A lone tyrosine stood out among the lysines and arginines at this site on a BrnT family toxin, the target of a 90-residue helical minibinder. All structures and binding effects described here were computed, and none was measured.

Target sequence: MNYEWDEKKRAANLEKHGLDFLSAIEVLESAELLVVRDNRKDYGEERLIAYGCLNNRVYVVVYVQRRPKVVRLISFRKANRREVMFYETALSRGT

Starting binder: GLSVAEKYEITDEMFDDTEDLLNKADEYLQQAESASGAEARRLIDKAEALLNQAEALGQELEAFAGKPFKYLRNLLRDLRAEVRQKRAQQ

Computed backbone of the complex, before any changes:
């Protein structure tokens, strides 16, 4: 899997959330990943939201599947309380 | 004028900023669940201040984008309801 990003978005994400996109790759490659379509707004493109756990904390990665083996990272942050509950509920039901 | 790509970039930034304010308010409300008395009231007040800021920025976003953002509106509504509930419990 190849990862790419806009450097301006990487820098903004690091300043805003204190999280580097390199760590987002670690989340995306985690064992218990939950992926949904990002319908929070119309982006002019199909974006995906990945929820994954790293060091006992749930994270959110927004990305685009550009090609079968190319992922474009858009944003990376900690999950909020509602997203943690969603992730945990979905994993227990998907078992 | 702004290009289509530039408008999407600004929209993304305003959306993320609004969501960050909402998420921070949610963190204060979560902390308030473990607090009592004056500390709980202070945390609830901080959360509401952030919700007011998020509402203002969300209105600017909707004016800029020319459309509503249902996800942000719903999150704001739910968090304001939580503020009212927690104040009633004080």
């Amino acid at each position: 899997m190849n990862y790419e990003w806009d450097e301006k978005k990487r820098a903004a994400n690091l300043e805003k959330h204190g999280l580097d996109f390199l760590s987002a790759i670690e989340v995306l490659e985690s064992a218990e990943l939950l992926v949904v379509r990002d319908n929070r707004k119309d982006y002019g493109e199909e974006r995906l939201i990945a929820y994954g756990c790293l060091n006992n904390r749930v994270y959110v990665v927004v990305y685009v599947q550009r090609r079968p083996k190319v992922v474009r990272l858009i944003s990376f942050r900690k999950a909020n309380r509602r997203e943690v509950m969603f992730y945990e509920t979905a994993l227990s039901r998907g078992t | 004028g702004l290009s289509v790509a530039e408008k999407y970039e600004i929209t993304d930034e305003m959306f993320d900023d609004t969501e960050d304010l909402l998420n921070k308010a949610d963190e204060y409300l979560q902390q308030a669940e473990s607090a009592s008395g004056a500390e709980a009231r202070r945390l609830i007040d901080k959360a509401e201040a952030l919700l007011n800021q998020a509402e203002a920025l969300g209105q600017e976003l909707e004016a800029f984008a020319g459309k509503p953002f249902k996800y942000l509106r719903n999150l704001l509504r739910d968090l304001r309801a939580e503020v009212r509930q927690k104040r009633a419990q004080q």

The binder's first helix laid a row of acidic side chains along this basic surface, with further contacts from a loop and helix 3. Each variant was made from the parent sequence, meaning the best binder up to that point, and compared with it.

D78E lengthened a helix 3 aspartate that grazed target R82. The predicted call was no difference, and the edit was not kept. E78 formed a salt bridge with R82, and binder L75 settled against the same arginine. An exposed ion pair may gain little over contact with water.

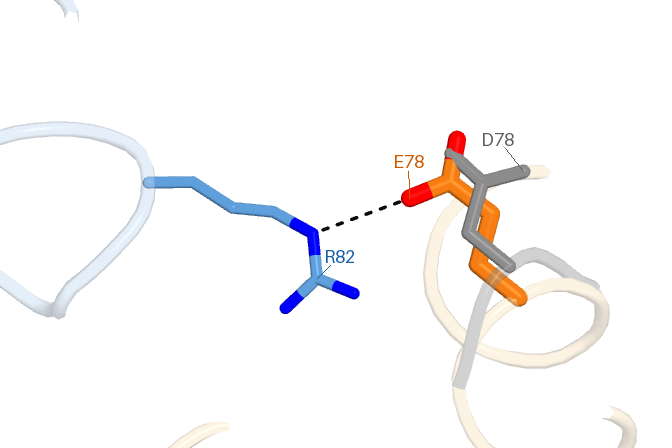
D78E beside target R82, with the old side chain gray, the new one orange and the target blue. Dashes in these pictures mark polar contacts in a single prediction; the text counts only contacts that most of the models share.

D20N+D26W changed two helix 1 aspartates: D20 rested on target K16, and D26 paired with target R81 and R82. Put simply, the binder was predicted to stick far less tightly. It had no reliable placement on the target, perhaps because it had lost negative charge facing a basic surface.

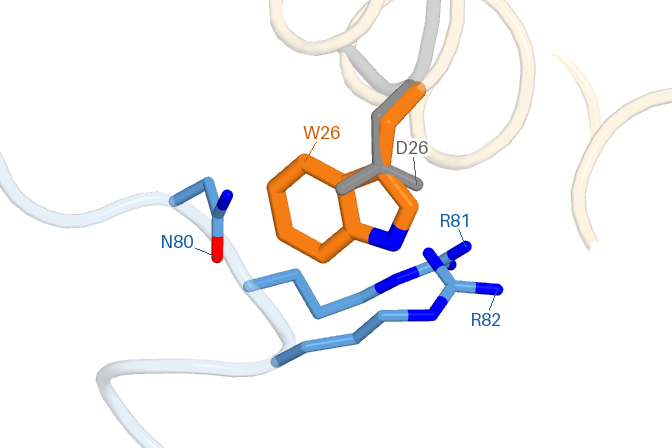
D26W, overlaid on the parent's pose, with target N80, R81 and R82.

Y8R replaced a helix 1 tyrosine that lay against target Y43. With it installed, the binder was predicted to be superior, and it became the parent sequence. R8 hydrogen-bonded to the backbone of Y43, plausibly a benefit of arginine's reach and donor groups. Elsewhere, binder L75 met target R82, while D12 lost its salt bridge to target K9 and N23 its packing against target N80.

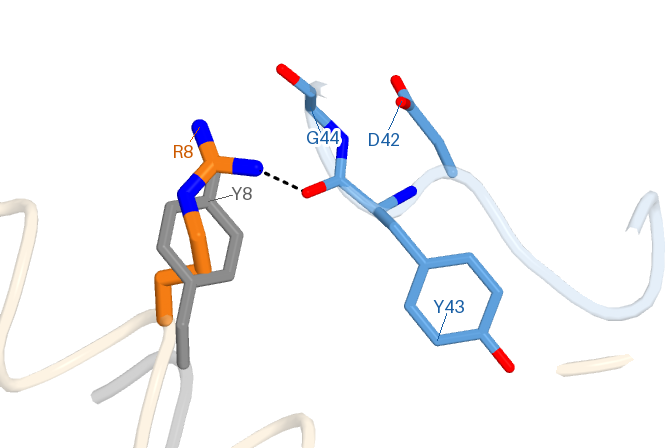
Y8R with target D42, Y43 and G44.

F15Q+F69Y altered helix 1 F15, which lay across target R40 and K41, and loop residue F69, which also touched K41. Of the two sequences, the better predicted binder was the parent. Y69 still met K41, but Q15 traded its packing for a hydrogen bond to target Y43, and binder R8 came near the like-charged target R47. Lost nonpolar contact was a likely cost.

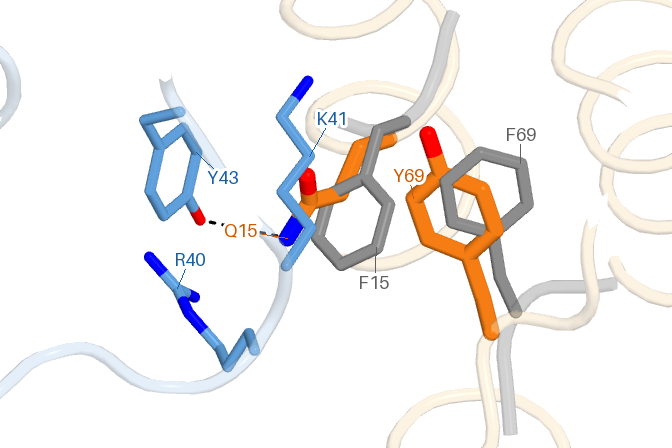
F15Q+F69Y with target R40, K41 and Y43.

D45A removed a helix 2 charge that had no lasting contact with the target. The computed call was no difference, so the parent sequence stayed. A45 made no lasting contact either, which probably explained the indifference.

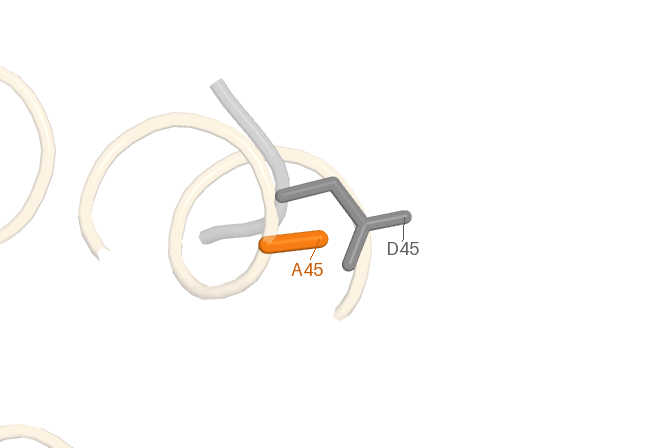
D45A, with no target residue near enough to draw.

F15H+F69D replaced the phenylalanines covering target R40 and K41. In short, the modelled binder held on less tightly. H15 packed against K41 alone, and D69 only brushed R40. This suggested that the hydrocarbon stems of those residues favored nonpolar cover, even over an opposite charge.

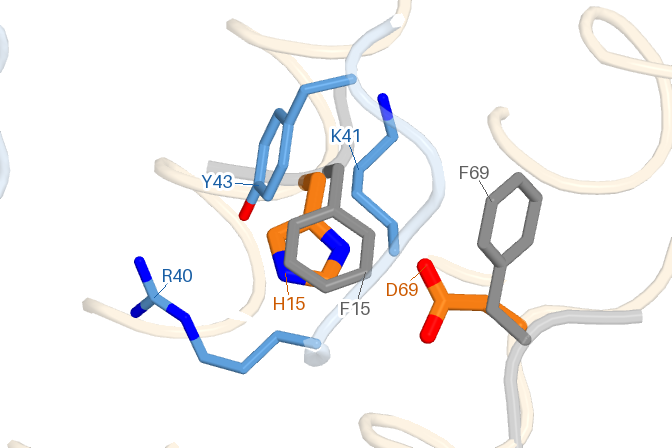
F15H+F69D with target R40, K41 and Y43.

F15Q+L75S changed the ring on target R40 and K41 together with the helix 3 leucine on target R82. With these edits, the binder was predicted to be far inferior, and no dependable complex emerged. Making both nonpolar contacts polar may have removed too much support, though neither edit was tested alone.

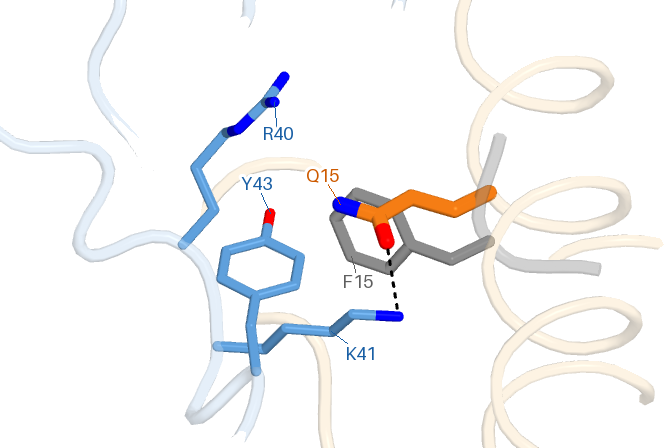
F15Q with target R40, K41 and Y43.

D20A+Y71W edited an aspartate by then salt-bridged to target K16 and a helix 3 tyrosine resting on target R40. Between parent and variant, the expected tighter binder was the parent. A20 still touched K16 and W71 still met R40, so the missing ion pair was a plausible cause, although the bulkier ring could have contributed.

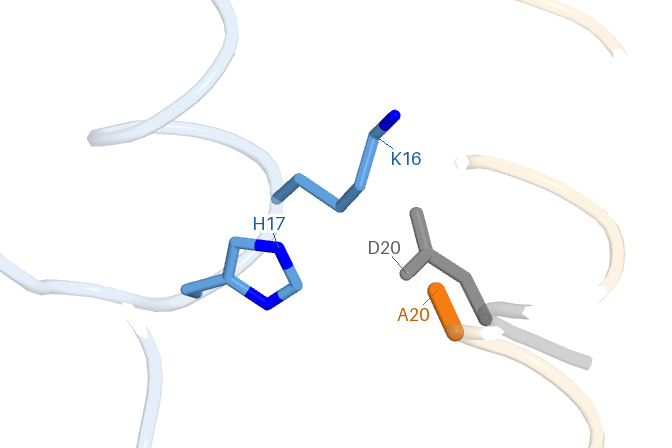
D20A with target K16 and H17.

E19A+L75F replaced a helix 1 glutamate paired with target R40 and R77, along with the leucine against target R82. The predicted call was better, and both edits entered the parent sequence. A19 had no persistent contact, F75 only skimmed target N80, and binder D26 lost its salt bridge to R82. These contacts did not explain the gain.

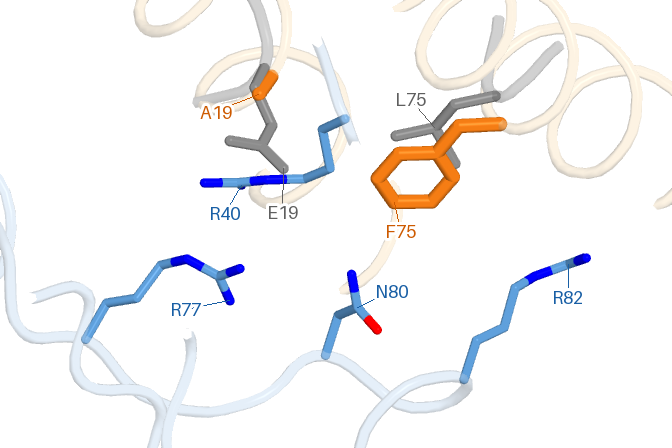
E19A+L75F with target R40, R77, N80 and R82.

L29I swapped a helix 1 leucine in faint contact with target R81 for its isomer. Simply put, predicted binding weakened. I29 touched R81 just as lightly, so the contacts offered no reason, though a beta-branched side chain may have suited the helix less well.

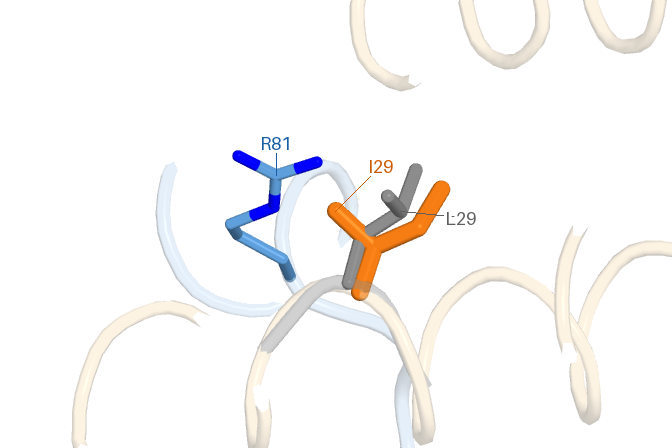
L29I with target R81.

D26N+L29F+Y71M changed an aspartate that held target R81 by charge, packing and a backbone hydrogen bond, the leucine at that arginine's edge, and the tyrosine on target R40. Carrying these edits, the binder was expected to be far inferior. Its position on the target was uncertain. Neutralizing D26 was one possible cause, inseparable here from the other edits.

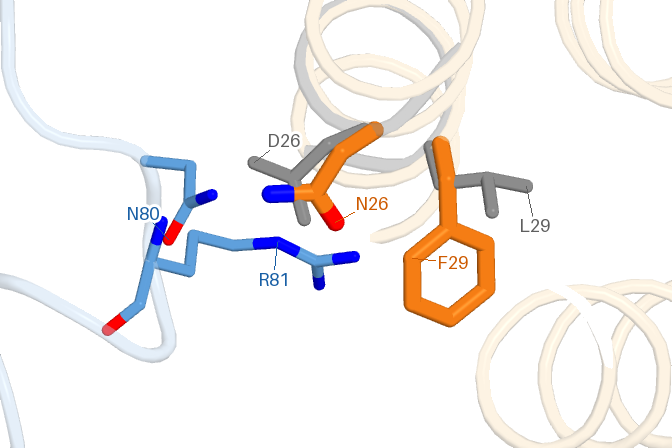
D26N+L29F, overlaid on the parent's pose, with target N80 and R81.

Q30E+G58L+D78E involved a helix 1 glutamine against target R81, a helix 2 glycine without stable target contact, and D78, which by then paired with target R82. Of the two sequences, the better predicted binder was the variant, which became the parent. The contacts were unchanged. Extra negative charge near R81 or a steadier helix without glycine could have helped, whereas D78E alone had earlier been neutral.

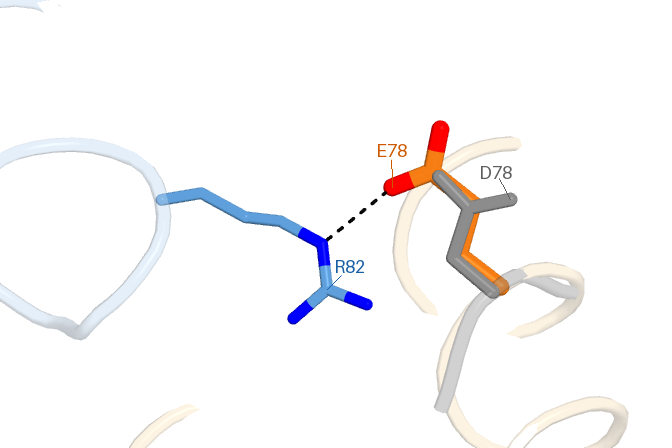
D78E with target R82.

Y71R put an arginine where a tyrosine had leaned on target R40. The modelled call was far worse. R71 scarcely reached R40, probably because a ring suited to packing against arginine had given way to a repelling charge.

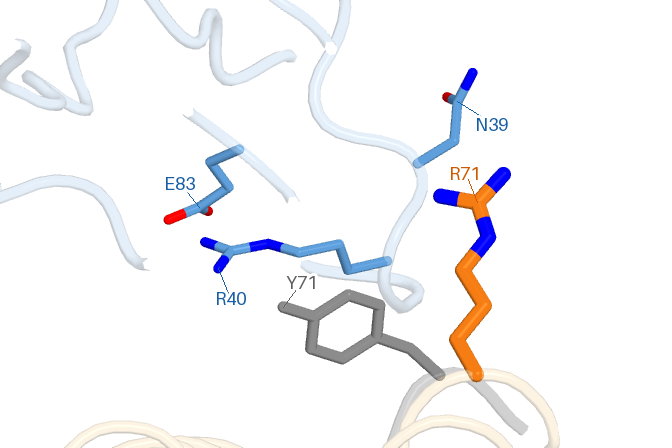
Y71R with target N39, R40 and E83.

D12V+D26E+F75D edited helix 1 D12, paired with target K41 and R47; D26, paired with target R81 and again R82; and F75, which had come to rest on R82. Put plainly, the binder was predicted to grip far less tightly. No trustworthy binding arrangement was found. Lost charge at position 12, altered reach at 26 and lost packing at 75 were all candidates.

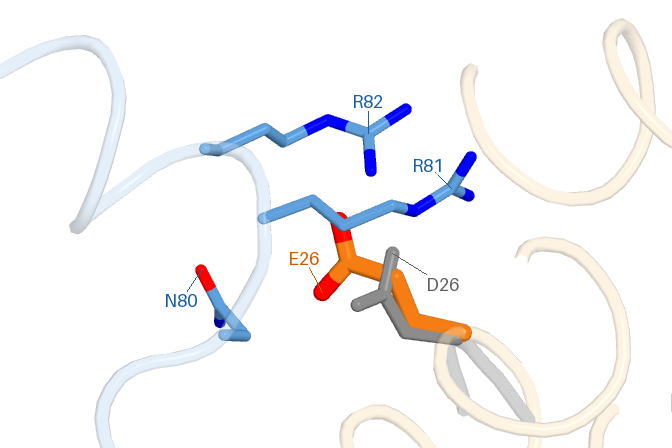
D26E, overlaid on the parent's pose, with target N80, R81 and R82.

D16E+A19E lengthened a helix 1 aspartate that grazed target K16 and restored glutamate where alanine had no regular partner. With both installed, the binder was computed to be superior and became the parent sequence. E16 formed a salt bridge with target K9, and E19 paired again with target R40 and R77, despite lying near the acidic target E83. The longer reach at 16 may have mattered, while the worth of E19 stayed unclear, since an earlier variant had improved on losing it.

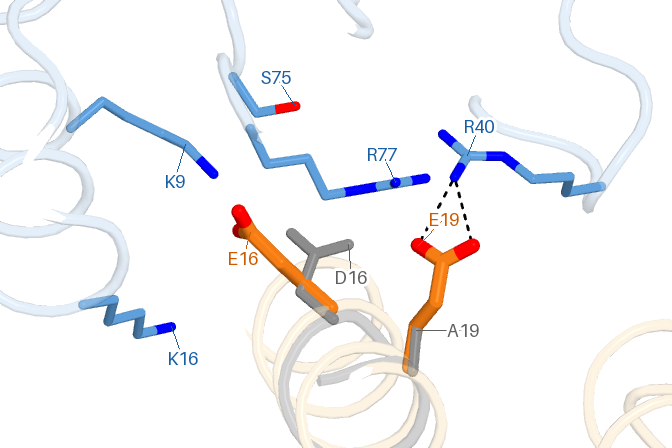
D16E+A19E with target K9, K16, R40, S75 and R77.

D12E+F15L changed the aspartate paired with target K41 and R47 and the ring across target R40 and K41. Of parent and variant, the better predicted binder was by far the parent. E12 paired with target K9 and R47 but only packed against K41, as binder T11 now did too, and L15 lost R40. Binder R8 lost its hydrogen bond to target Y43, and E19 parted from target R77 and E83. Even these conservative edits appeared to shift how helix 1 sat.

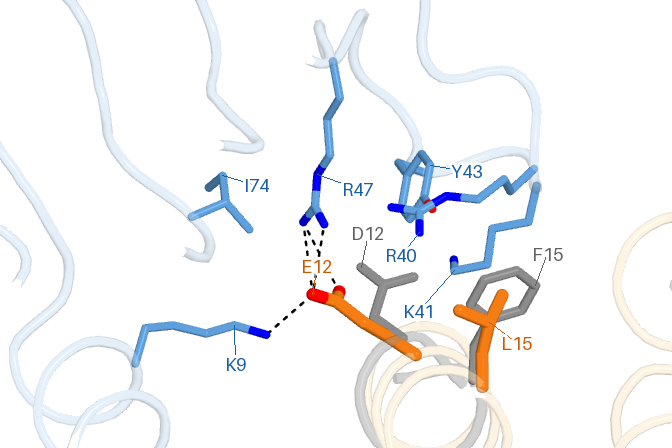
D12E+F15L with target K9, R40, K41, Y43 and R47.

The best design overall carried Y8R+D16E+Q30E+G58L+L75F+D78E. It was predicted to bind far better than the starting binder, with a confidently modelled interface.

Final binder: GLSVAEKREITDEMFEDTEDLLNKADEYLEQAESASGAEARRLIDKAEALLNQAEALLQELEAFAGKPFKYLRNFLRELRAEVRQKRAQQ

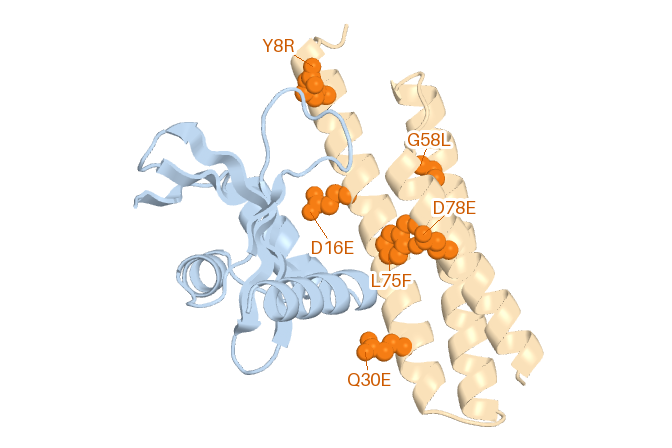
The final complex, with the target pale blue, the binder pale orange and side chains that differ from the start as orange spheres.

The predictions favored an acidic face matched to the target's basic residues. Binder D12 met target K41 and R47, E16 met target K9, D17 and D20 met target K16, and E19, of less certain value, met target R40 and R77. Binder D26, E30, E33, E78 and E82 surrounded target R81 and R82. Aromatic side chains supplied the packing, with binder F15, F69 and Y71 over target R40 and K41, and F75 on target R82. Binder N23 hydrogen-bonded to target N80, and arginine at position 8, the only edit to bring a gain by itself, reached the backbone of target Y43.

The predictions argued against arginine at binder position 71 and isoleucine at 29. They also disfavored every variant that replaced binder D12, F15, D20, D26 or F69, or made position 75 polar, although those edits always came in combination. On the whole, they favored acids placed to reach the charged tips of the target's lysines and arginines, with aromatic rings kept against their stems.